Engineer: The target is YhbY, an RNA-binding protein involved in ribosome assembly, from Lactobacillaceae. Its site combines a helical face with a neighbouring loop and strand.

The target sequence is: MQLTGKQKRYLRSQANTLSPIFSVGKNGLTQNWVDEIVLALAKRELVKISLQQSADETAKEVADFIEAHSDITVAQTIGRTVVLYLPAKEDKYKKISLDLAKI

The starting binder, a nanobody, is: ELQLVESGGGLVQAGGSLTVSCAASGDVSRILFIGWSRQAPGKERELVAEIFRQGNTEYADTVKGRFTISRDNAKNTLYLQMNSLKPEDTAMYYCAAYVILRSGTAEDHWGQGTQVTVSG

Co-folded model of the target and the binder:
Amino acid sequence: MQLTGKQKRYLRSQANTLSPIFSVGKNGLTQNWVDEIVLALAKRELVKISLQQSADETAKEVADFIEAHSDITVAQTIGRTVVLYLPAKEDKYKKISLDLAKI
Amino acid sequence: ELQLVESGGGLVQAGGSLTVSCAASGDVSRILFIGWSRQAPGKERELVAEIFRQGNTEYADTVKGRFTISRDNAKNTLYLQMNSLKPEDTAMYYCAAYVILRSGTAEDHWGQGTQVTVSG
């Protein structure tokens, strides 16, 4: 999914108040871990990931893995955090995707 | 089938503390998120705090620094410690879990709620 510059800036502004709800640690990256992120995004549309000090991967490697193994859009990588976007399919969970459609 | 039962609500003076609990039973292994939402009269239900399967937590800005979410996996019980309570915290507090279904999708599962009333 391609986002305009305005849409990316909006997602980053919305992510500023989020706490990370997924972490990358010594267990690394797996398809199962990505699948759980997809399920979380089906409700939240926008989540933040943190890399723990024990993680061997860089934020870019995490972002690349997620995009390669899902339809998730990486909205931002900054420091040891990655911001992820996926529009919800069910109307009751559409919030950020509705805002993006107006931009 | 997953069941969520809240307890510990009550009346407390402003500035006081209260802990609410959520006992989870049934197939708890499929819980992706579990947390607390609240609904004051005439207001929409709002997320208060949530804990993710990996242990990460998230809080609403209005409760950060005052409320602490935790869980005891041995007892399958979720806690919300509420300190420095304000009248604005008065609400029905619901335990909610986002549960992975056998179909591979997920859905919300809600408890019945416990009333917290902060006077003064």
């Amino acid at each position: 999914m391609q986002l305009t510059g305005k849409q990316k800036r909006y997602l980053r502004s919305q992510a500023n108040t989020l706490s990370p709800i997924f972490s990358v640690g010594k267990n690394g990256l797996t398809q199962n871990w990505v699948d759980e992120i997809v399920l979380a995004l089906a409700k939240r549309e926008l989540v933040k990931i943190s890399l723990q000090q024990s993680a061997d991967e860089t934020a870019k490697e995490v972002a690349d893995f997620i995009e390669a193994h899902s339809d998730i859009t990486v909205a931002q990588t900054i420091g040891r955090t990655v911001v992820l976007y996926l529009p919800a399919k069910e109307d009751k969970y559409k919030k950020i995707s509705l805002d993006l459609a107006k931009i | 089938e997953l069941q969520l039962v809240e307890s510990g609500g009550g009346l407390v003076q402003a500035g006081g503390s209260l802990t609410v609990s959520c006992a989870a039973s049934g197939d708890v292994s499929r819980i992706l998120f579990i947390g607390w939402s609240r609904q004051a009269p005439g207001k929409e239900r709002e997320l208060v705090a949530e804990i993710f399967r990996q242990g990460n937590t998230e809080y609403a800005d209005t409760v950060k620094g005052r409320f602490t979410i935790s869980r005891d996996n041995a007892k399958n019980t979720l806690y919300l410690q509420m300190n420095s309570l304000k009248p604005e915290d008065t609400a029905m507090y619901y335990c909610a879990a986002y549960v992975i279904l056998r179909s591979g999708t997920a859905e919300d599962h809600w408890g019945q709620g416990t009333q917290v009333t902060v006077s003064g």

How do they meet?

Analyst: Every structure and binding outcome here is computed, not measured. Numbering runs sequentially along each chain, with no antibody scheme. The binder's CDR1 lies against target Glu36, Leu39 and Ala40 on a helix. CDR2 follows the target's loop and strand from Pro20 to Ser23 and forms salt bridges with Glu36 and Arg44. CDR3 reaches target Leu39, Lys43 and Tyr93.

Engineer: The first round makes two swaps in the binder, Phe33→Met in CDR1 and Thr57→Leu in CDR2. What happens?

Analyst: The modelled interface improves, and this design becomes the incumbent, the best so far and the base for the next swap. Phe33 rested against target Ala40, whereas the more flexible Met33 only grazes Lys43. Position 57 skims target Ser19 before and after. These contacts don't explain the gain, and neither swap can take the credit alone.

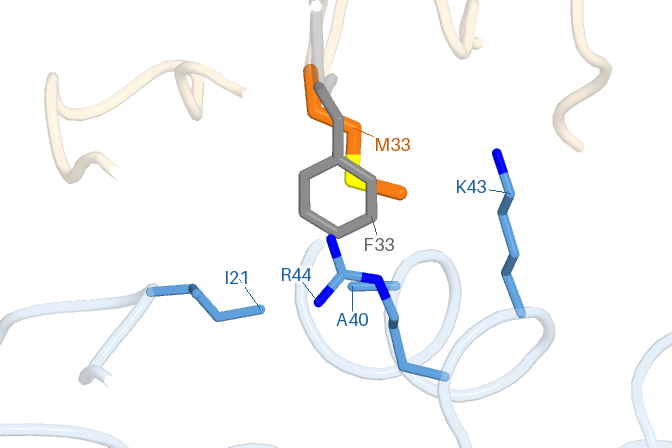
Phe33→Met beside target Ile21, Ala40, Lys43 and Arg44, with the old side chain gray, the new one orange and target residues blue. Throughout, dashed lines are the polar contacts of just the one model drawn; the text goes by what most predictions agree on, which may be fewer bonds.

Engineer: What about Phe52→Trp in CDR2?

Analyst: It is predicted to bind more tightly, so Trp52 is carried forward. Phenylalanine leaned on target Ile21, while tryptophan also reaches Phe22 and Ala40. Its larger ring system probably fills the nonpolar space between strand and helix better. The gain comes despite binder Leu32 losing its contact with target Leu39.

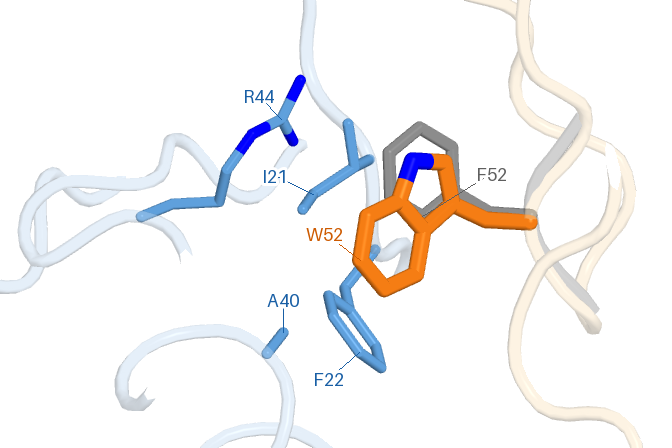
Phe52→Trp with target Ile21, Phe22, Ala40 and Arg44.

Engineer: And Gln54→Tyr, in the same loop?

Analyst: The modelled interface deteriorates sharply, and the incumbent stays. There, Gln54 touches target Phe22 and hydrogen bonds to Trp33 and the backbone of Ser23. Tyrosine lies against Phe22 and Trp33 and bonds to Glu36 instead. Aromatic contact and a new polar partner apparently cannot replace the bonds made by glutamine's amide.

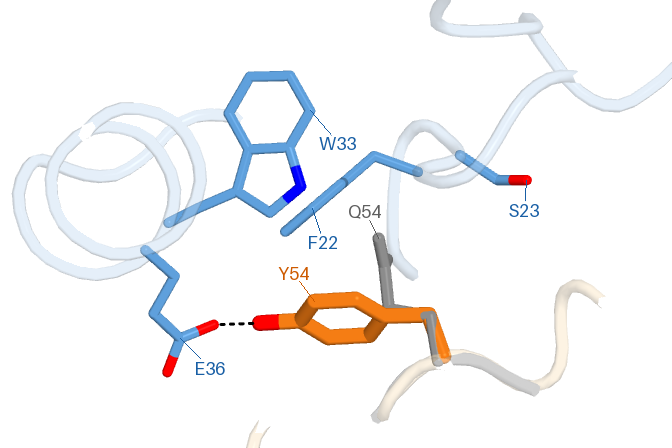
Gln54→Tyr with target Phe22, Ser23, Trp33 and Glu36.

Engineer: How do Gln54→Asn and Asn56→Phe fare together in CDR2?

Analyst: The pair is predicted to bind far more weakly and is dropped. The shorter Asn54 bonds to the backbone of target Ile21, leaving Ser23 and Trp33. Phe56 sits against target Pro20, Ile21 and Ser23, but lacks Asn56's hydrogen bonds to Ser23 and the Pro20 backbone, along with its Phe22 contact. A disrupted polar network is a plausible cause, though this round cannot divide the blame.

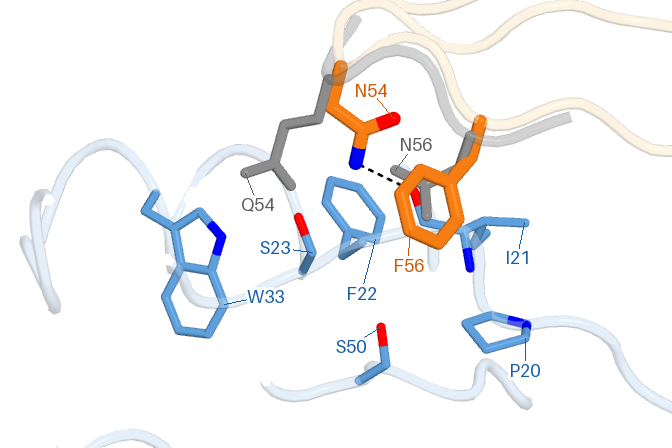
Gln54→Asn and Asn56→Phe with target Pro20, Ile21, Phe22, Ser23 and Trp33.

Engineer: What does Glu58→Val do, also in CDR2?

Analyst: It improves the modelled interface, and Val58 joins Met33, Trp52 and Leu57 in the incumbent. Glu58 formed a salt bridge with target Arg44, while valine merely brushes Ser19 and Ile21, so the contacts alone don't account for the result. Binder Glu50 also pairs with Arg44, which may make another acid there dispensable.

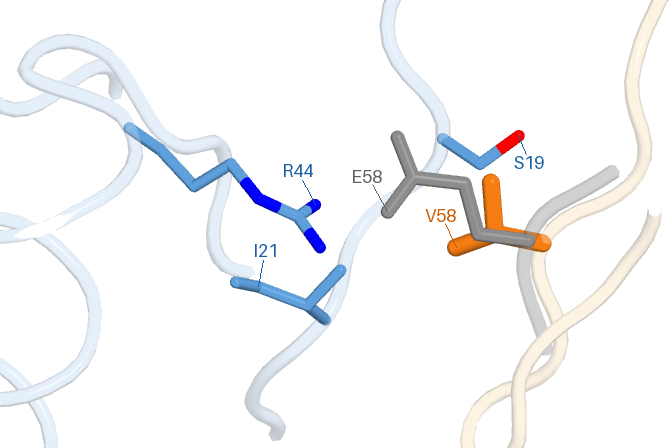
Glu58→Val with target Ser19, Ile21 and Arg44.

Engineer: Next come Leu32→His in CDR1 and Tyr98→Gln in CDR3. What is the result?

Analyst: Binding is predicted to be much weaker, so neither is kept. Leu32 lay against target Glu36, and Tyr98 against Leu39 and Lys43, with a hydrogen bond to the Leu39 backbone. The variant cannot be placed reliably on the target, so its contacts are unknown. Both swaps remove nonpolar surface facing the helix, and either or both could be responsible.

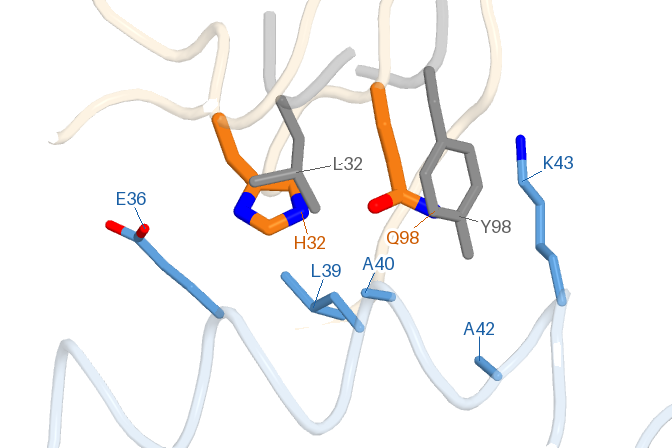
Leu32→His and Tyr98→Gln with target Glu36, Leu39, Ala40, Ala42 and Lys43.

Engineer: What follows from Trp52→Phe?

Analyst: The modelled interface deteriorates greatly, and Trp52 stays. Tryptophan spanned target Ile21, Phe22 and Ala40, but with phenylalanine no dependable binding arrangement emerges. This variant differs from the first round's design only in having Val58 for Glu58. That suggests valine's benefit depends on having the larger ring at 52.

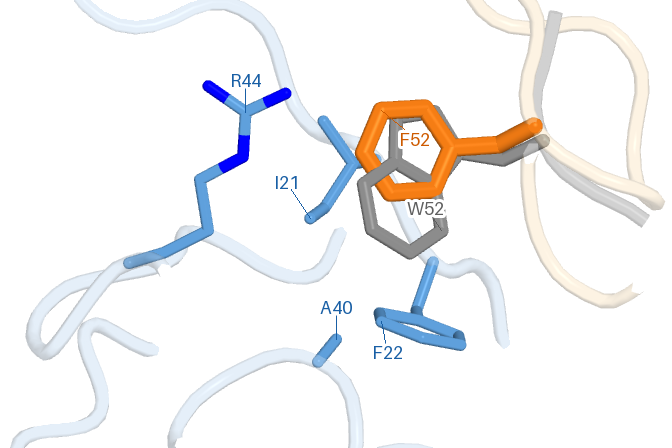
Trp52→Phe with target Ile21, Phe22, Ala40 and Arg44.

Engineer: And Trp52→Ala together with Asp108→Glu in CDR3?

Analyst: That design is predicted to bind far more weakly and is set aside. Ala52 keeps target Ile21 but falls short of Phe22 and Ala40. Glu108 preserves the salt bridge to target Lys43 and also rests against it. Elsewhere, binder Val58 settles onto target Ser19, and binder Ala106 leaves target Leu39. Losing the large ring seems the likelier cause, although the swaps are not separated.

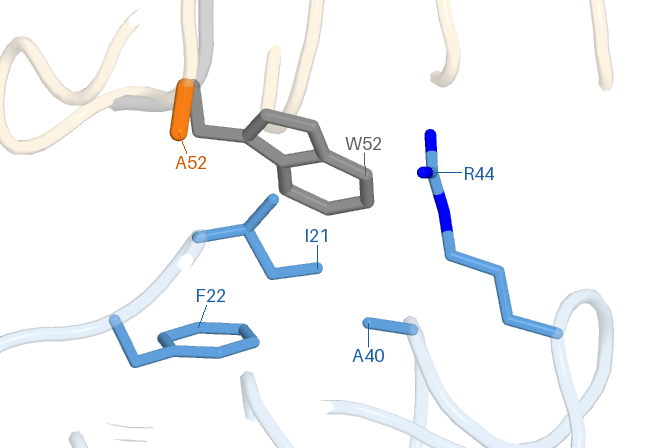
Trp52→Ala with target Ile21, Phe22, Ala40 and Arg44.

Engineer: How does Gly104→Phe in CDR3 turn out?

Analyst: Predicted binding is about the same, and the incumbent keeps glycine. Either residue makes only glancing contact with target Leu39, and binder Ala106 loses its own contact with that leucine. The added ring seems to find nothing to bury itself against.

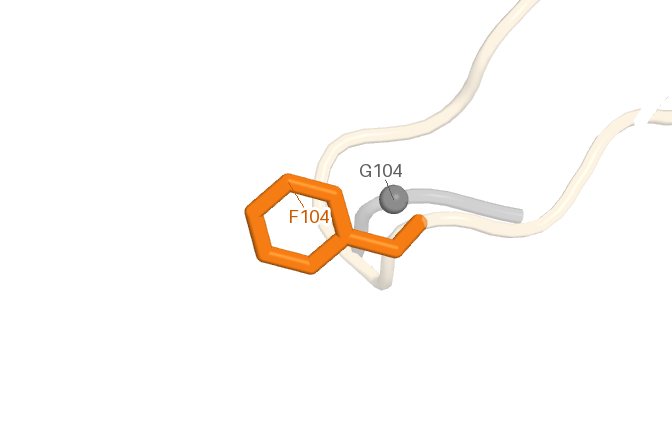
Gly104→Phe, with no target residue near enough to be drawn.

Engineer: What about Gln54→Asn by itself?

Analyst: The modelled interface deteriorates severely, so Gln54 remains. Asparagine again bonds to the backbone of target Ile21 in place of Trp33 and the Ser23 backbone. Binder Met33 gains contact with target Lys43, but binder Arg53 and Asn56 no longer nestle against Glu36 and Phe22, respectively. The amide is the same and the chain just one carbon shorter, so reach appears critical. This swap causes a large predicted loss even without Phe56.

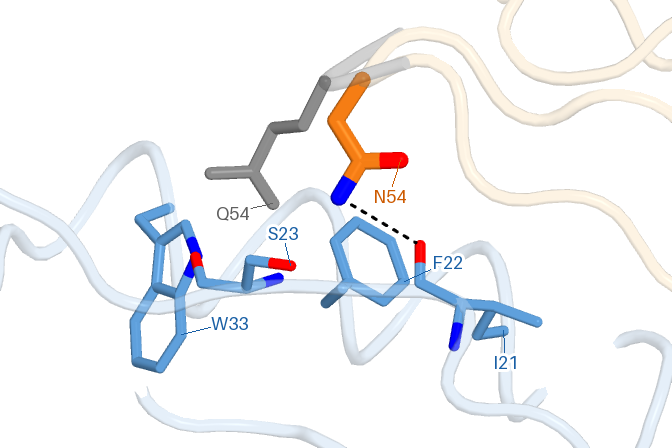
Gln54→Asn with target Ile21, Phe22, Ser23 and Trp33.

Engineer: What happens with Asp108→Asn?

Analyst: The modelled interface holds about level, and the incumbent is unchanged. Neutral asparagine gives up the salt bridge to target Lys43 and finds no lasting partner. Meanwhile, binder Leu32, Trp52 and Gln54 gain contact with target Phe22, Arg44 and Ser23, respectively. Those gains may compensate, or the bridge may contribute little, as is common for charge pairs exposed to water.

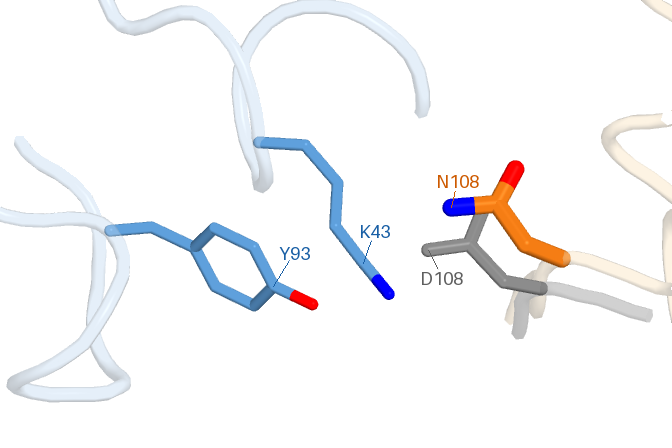
Asp108→Asn with target Lys43 and Tyr93.

Engineer: And Gln54→Asp?

Analyst: It is predicted to bind more weakly and is not kept, though the loss is smaller than with asparagine. Aspartate retains the bond to the backbone of target Ser23 and touches Phe22, but misses Trp33. Target Phe22 also gains binder Leu32 as a neighbour and loses Asn56. Since aspartate is as short as asparagine, length cannot be the whole story. Keeping the Ser23 bond may soften the loss.

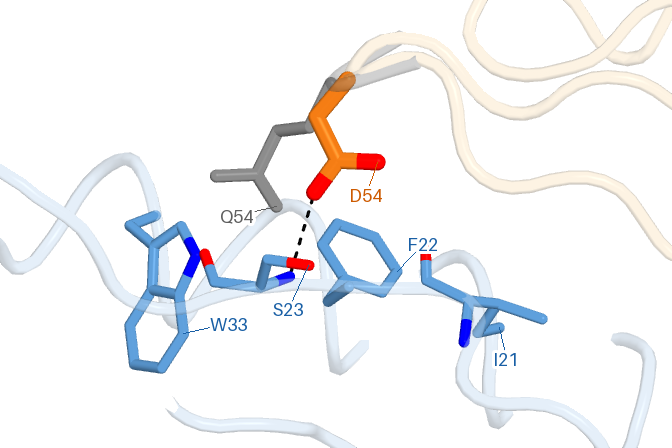
Gln54→Asp with target Ile21, Phe22, Ser23 and Trp33.

Engineer: Back in CDR1, what does Met33→Asp do?

Analyst: The modelled interface deteriorates markedly, and Met33 stays. Methionine only skirted target Lys43 and Arg44, whereas aspartate forms a salt bridge with Arg44. In CDR2, however, Gln54 loses its bond to target Trp33, and Arg53 and Asn56 lose their close fit against target Glu36 and Phe22. The new charge pair may draw the binder into a position that suits CDR2 less well.

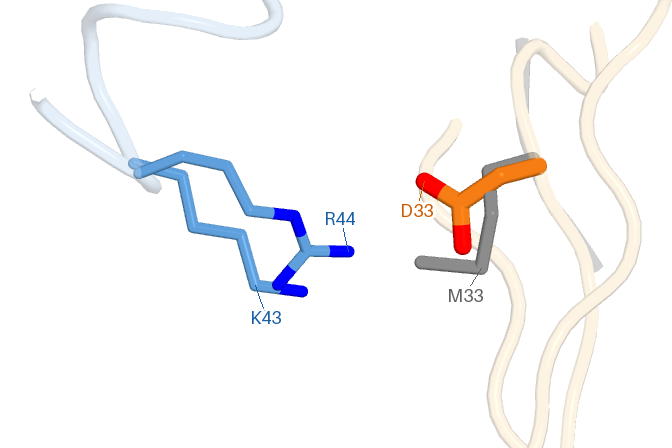
Met33→Asp with target Lys43 and Arg44.

Engineer: How does Trp52→Tyr fare?

Analyst: Far weaker binding is predicted, so the incumbent stands. The variant has no trustworthy placement to compare with tryptophan's fit against target Ile21, Phe22 and Ala40. Taken with the phenylalanine result, this suggests that being aromatic is not enough, and that the patch favors the size and shape of tryptophan's fused rings.

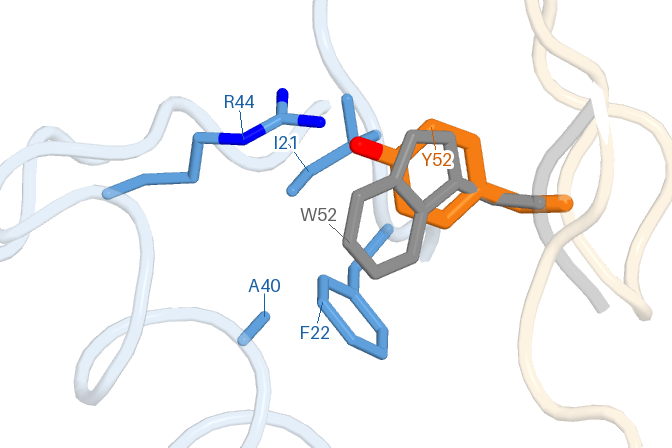
Trp52→Tyr, laid onto the incumbent's pose, with target Ile21, Phe22, Ala40 and Arg44.

Engineer: What about Gln54→Leu with Tyr98→Val?

Analyst: The modelled interface deteriorates steeply, and both are discarded. Leucine's side chain cannot make Gln54's hydrogen bonds to target Ser23 and Trp33. Valine lacks both the hydroxyl that Tyr98 offered to the backbone of target Leu39 and the ring that covered Leu39 and Lys43. Either loss could matter, but how this variant would sit is unresolved.

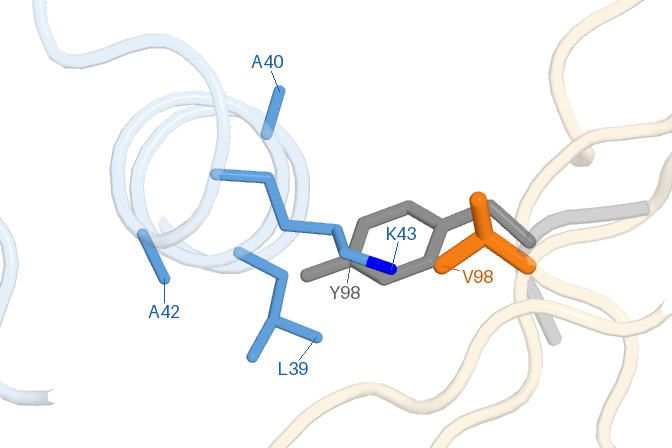
Tyr98→Val with target Leu39, Ala40, Ala42 and Lys43.

Engineer: And Leu32→His with Gly104→Tyr?

Analyst: This pair is predicted to bind much more weakly and is not adopted. Leu32 met target Glu36 and Gly104 grazed Leu39, but the new contacts are too uncertain to describe. Since position 104 tolerated phenylalanine, suspicion leans toward His32, although an effect of the tyrosine cannot be excluded.

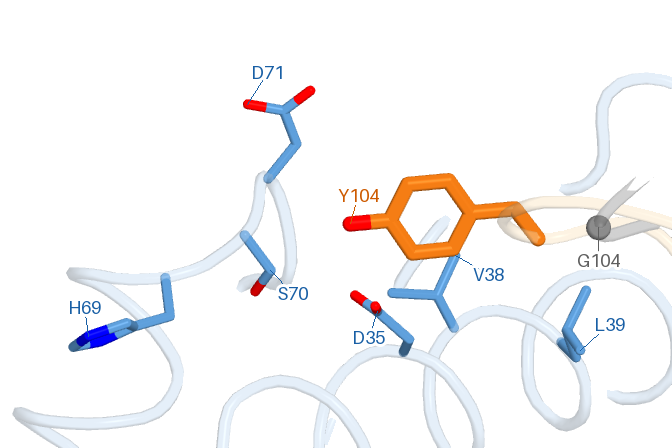
Gly104→Tyr, laid onto the incumbent's pose, with target Asp35, Val38, Leu39, His69, Ser70 and Asp71.

Engineer: What comes of Leu32→Asn with Leu57→Ala?

Analyst: The modelled interface deteriorates heavily, and both leucines stay. Leu32 rested on target Glu36 while Leu57 hardly reached Ser19, and the variant has no convincing docked arrangement. Every design with a polar residue at 32 fares poorly, which hints at a need for nonpolar contact there, but each also carries a second swap.

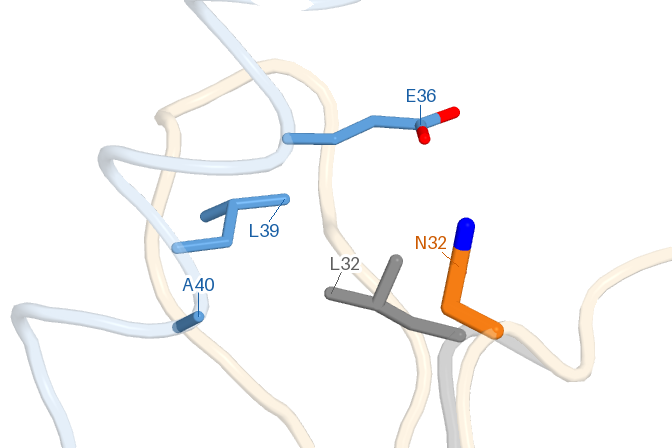
Leu32→Asn, laid onto the incumbent's pose, with target Glu36, Leu39 and Ala40.

Engineer: Which design is best overall?

Analyst: The incumbent carrying Phe33→Met, Phe52→Trp, Thr57→Leu and Glu58→Val. It is predicted to bind far more tightly than the starting nanobody, and its interface is modelled with confidence.

Its sequence is: ELQLVESGGGLVQAGGSLTVSCAASGDVSRILMIGWSRQAPGKERELVAEIWRQGNLVYADTVKGRFTISRDNAKNTLYLQMNSLKPEDTAMYYCAAYVILRSGTAEDHWGQGTQVTVSG

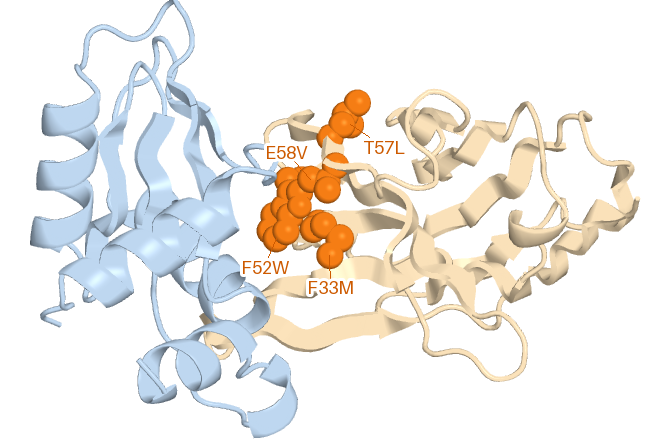
The final complex, with the target pale blue, the binder pale orange and the side chains that differ from the start as orange spheres.

Engineer: So what does this target want from a binder?

Analyst: The predictions favor an interface centred on CDR2. Tryptophan at 52 spans target Ile21, Phe22 and Ala40, and glutamine at 54 hydrogen bonds to both Trp33 and the Ser23 backbone. These have the firmest support, from single swaps. Around them, binder Asn56 bonds to target Ser23, while Arg53 and Glu50 pair with target Glu36 and Arg44, though none of these is swapped alone.

Along the helix, the predictions favor keeping nonpolar Leu32 against target Glu36 and Tyr98's ring and hydroxyl at target Leu39 and Lys43, on evidence from paired swaps only. Binder Ile100 and Ala106 also cover Leu39. Valine suits position 58 when Trp52 is present, while 104 tolerates phenylalanine and 108 can lose its charge.

They disfavor smaller side chains at 52, shorter or aromatic ones at 54, aspartate at 33 and, less certainly, polar residues at 32. Here, a close nonpolar fit and well-placed hydrogen bonds appear to matter more to predicted binding than extra salt bridges.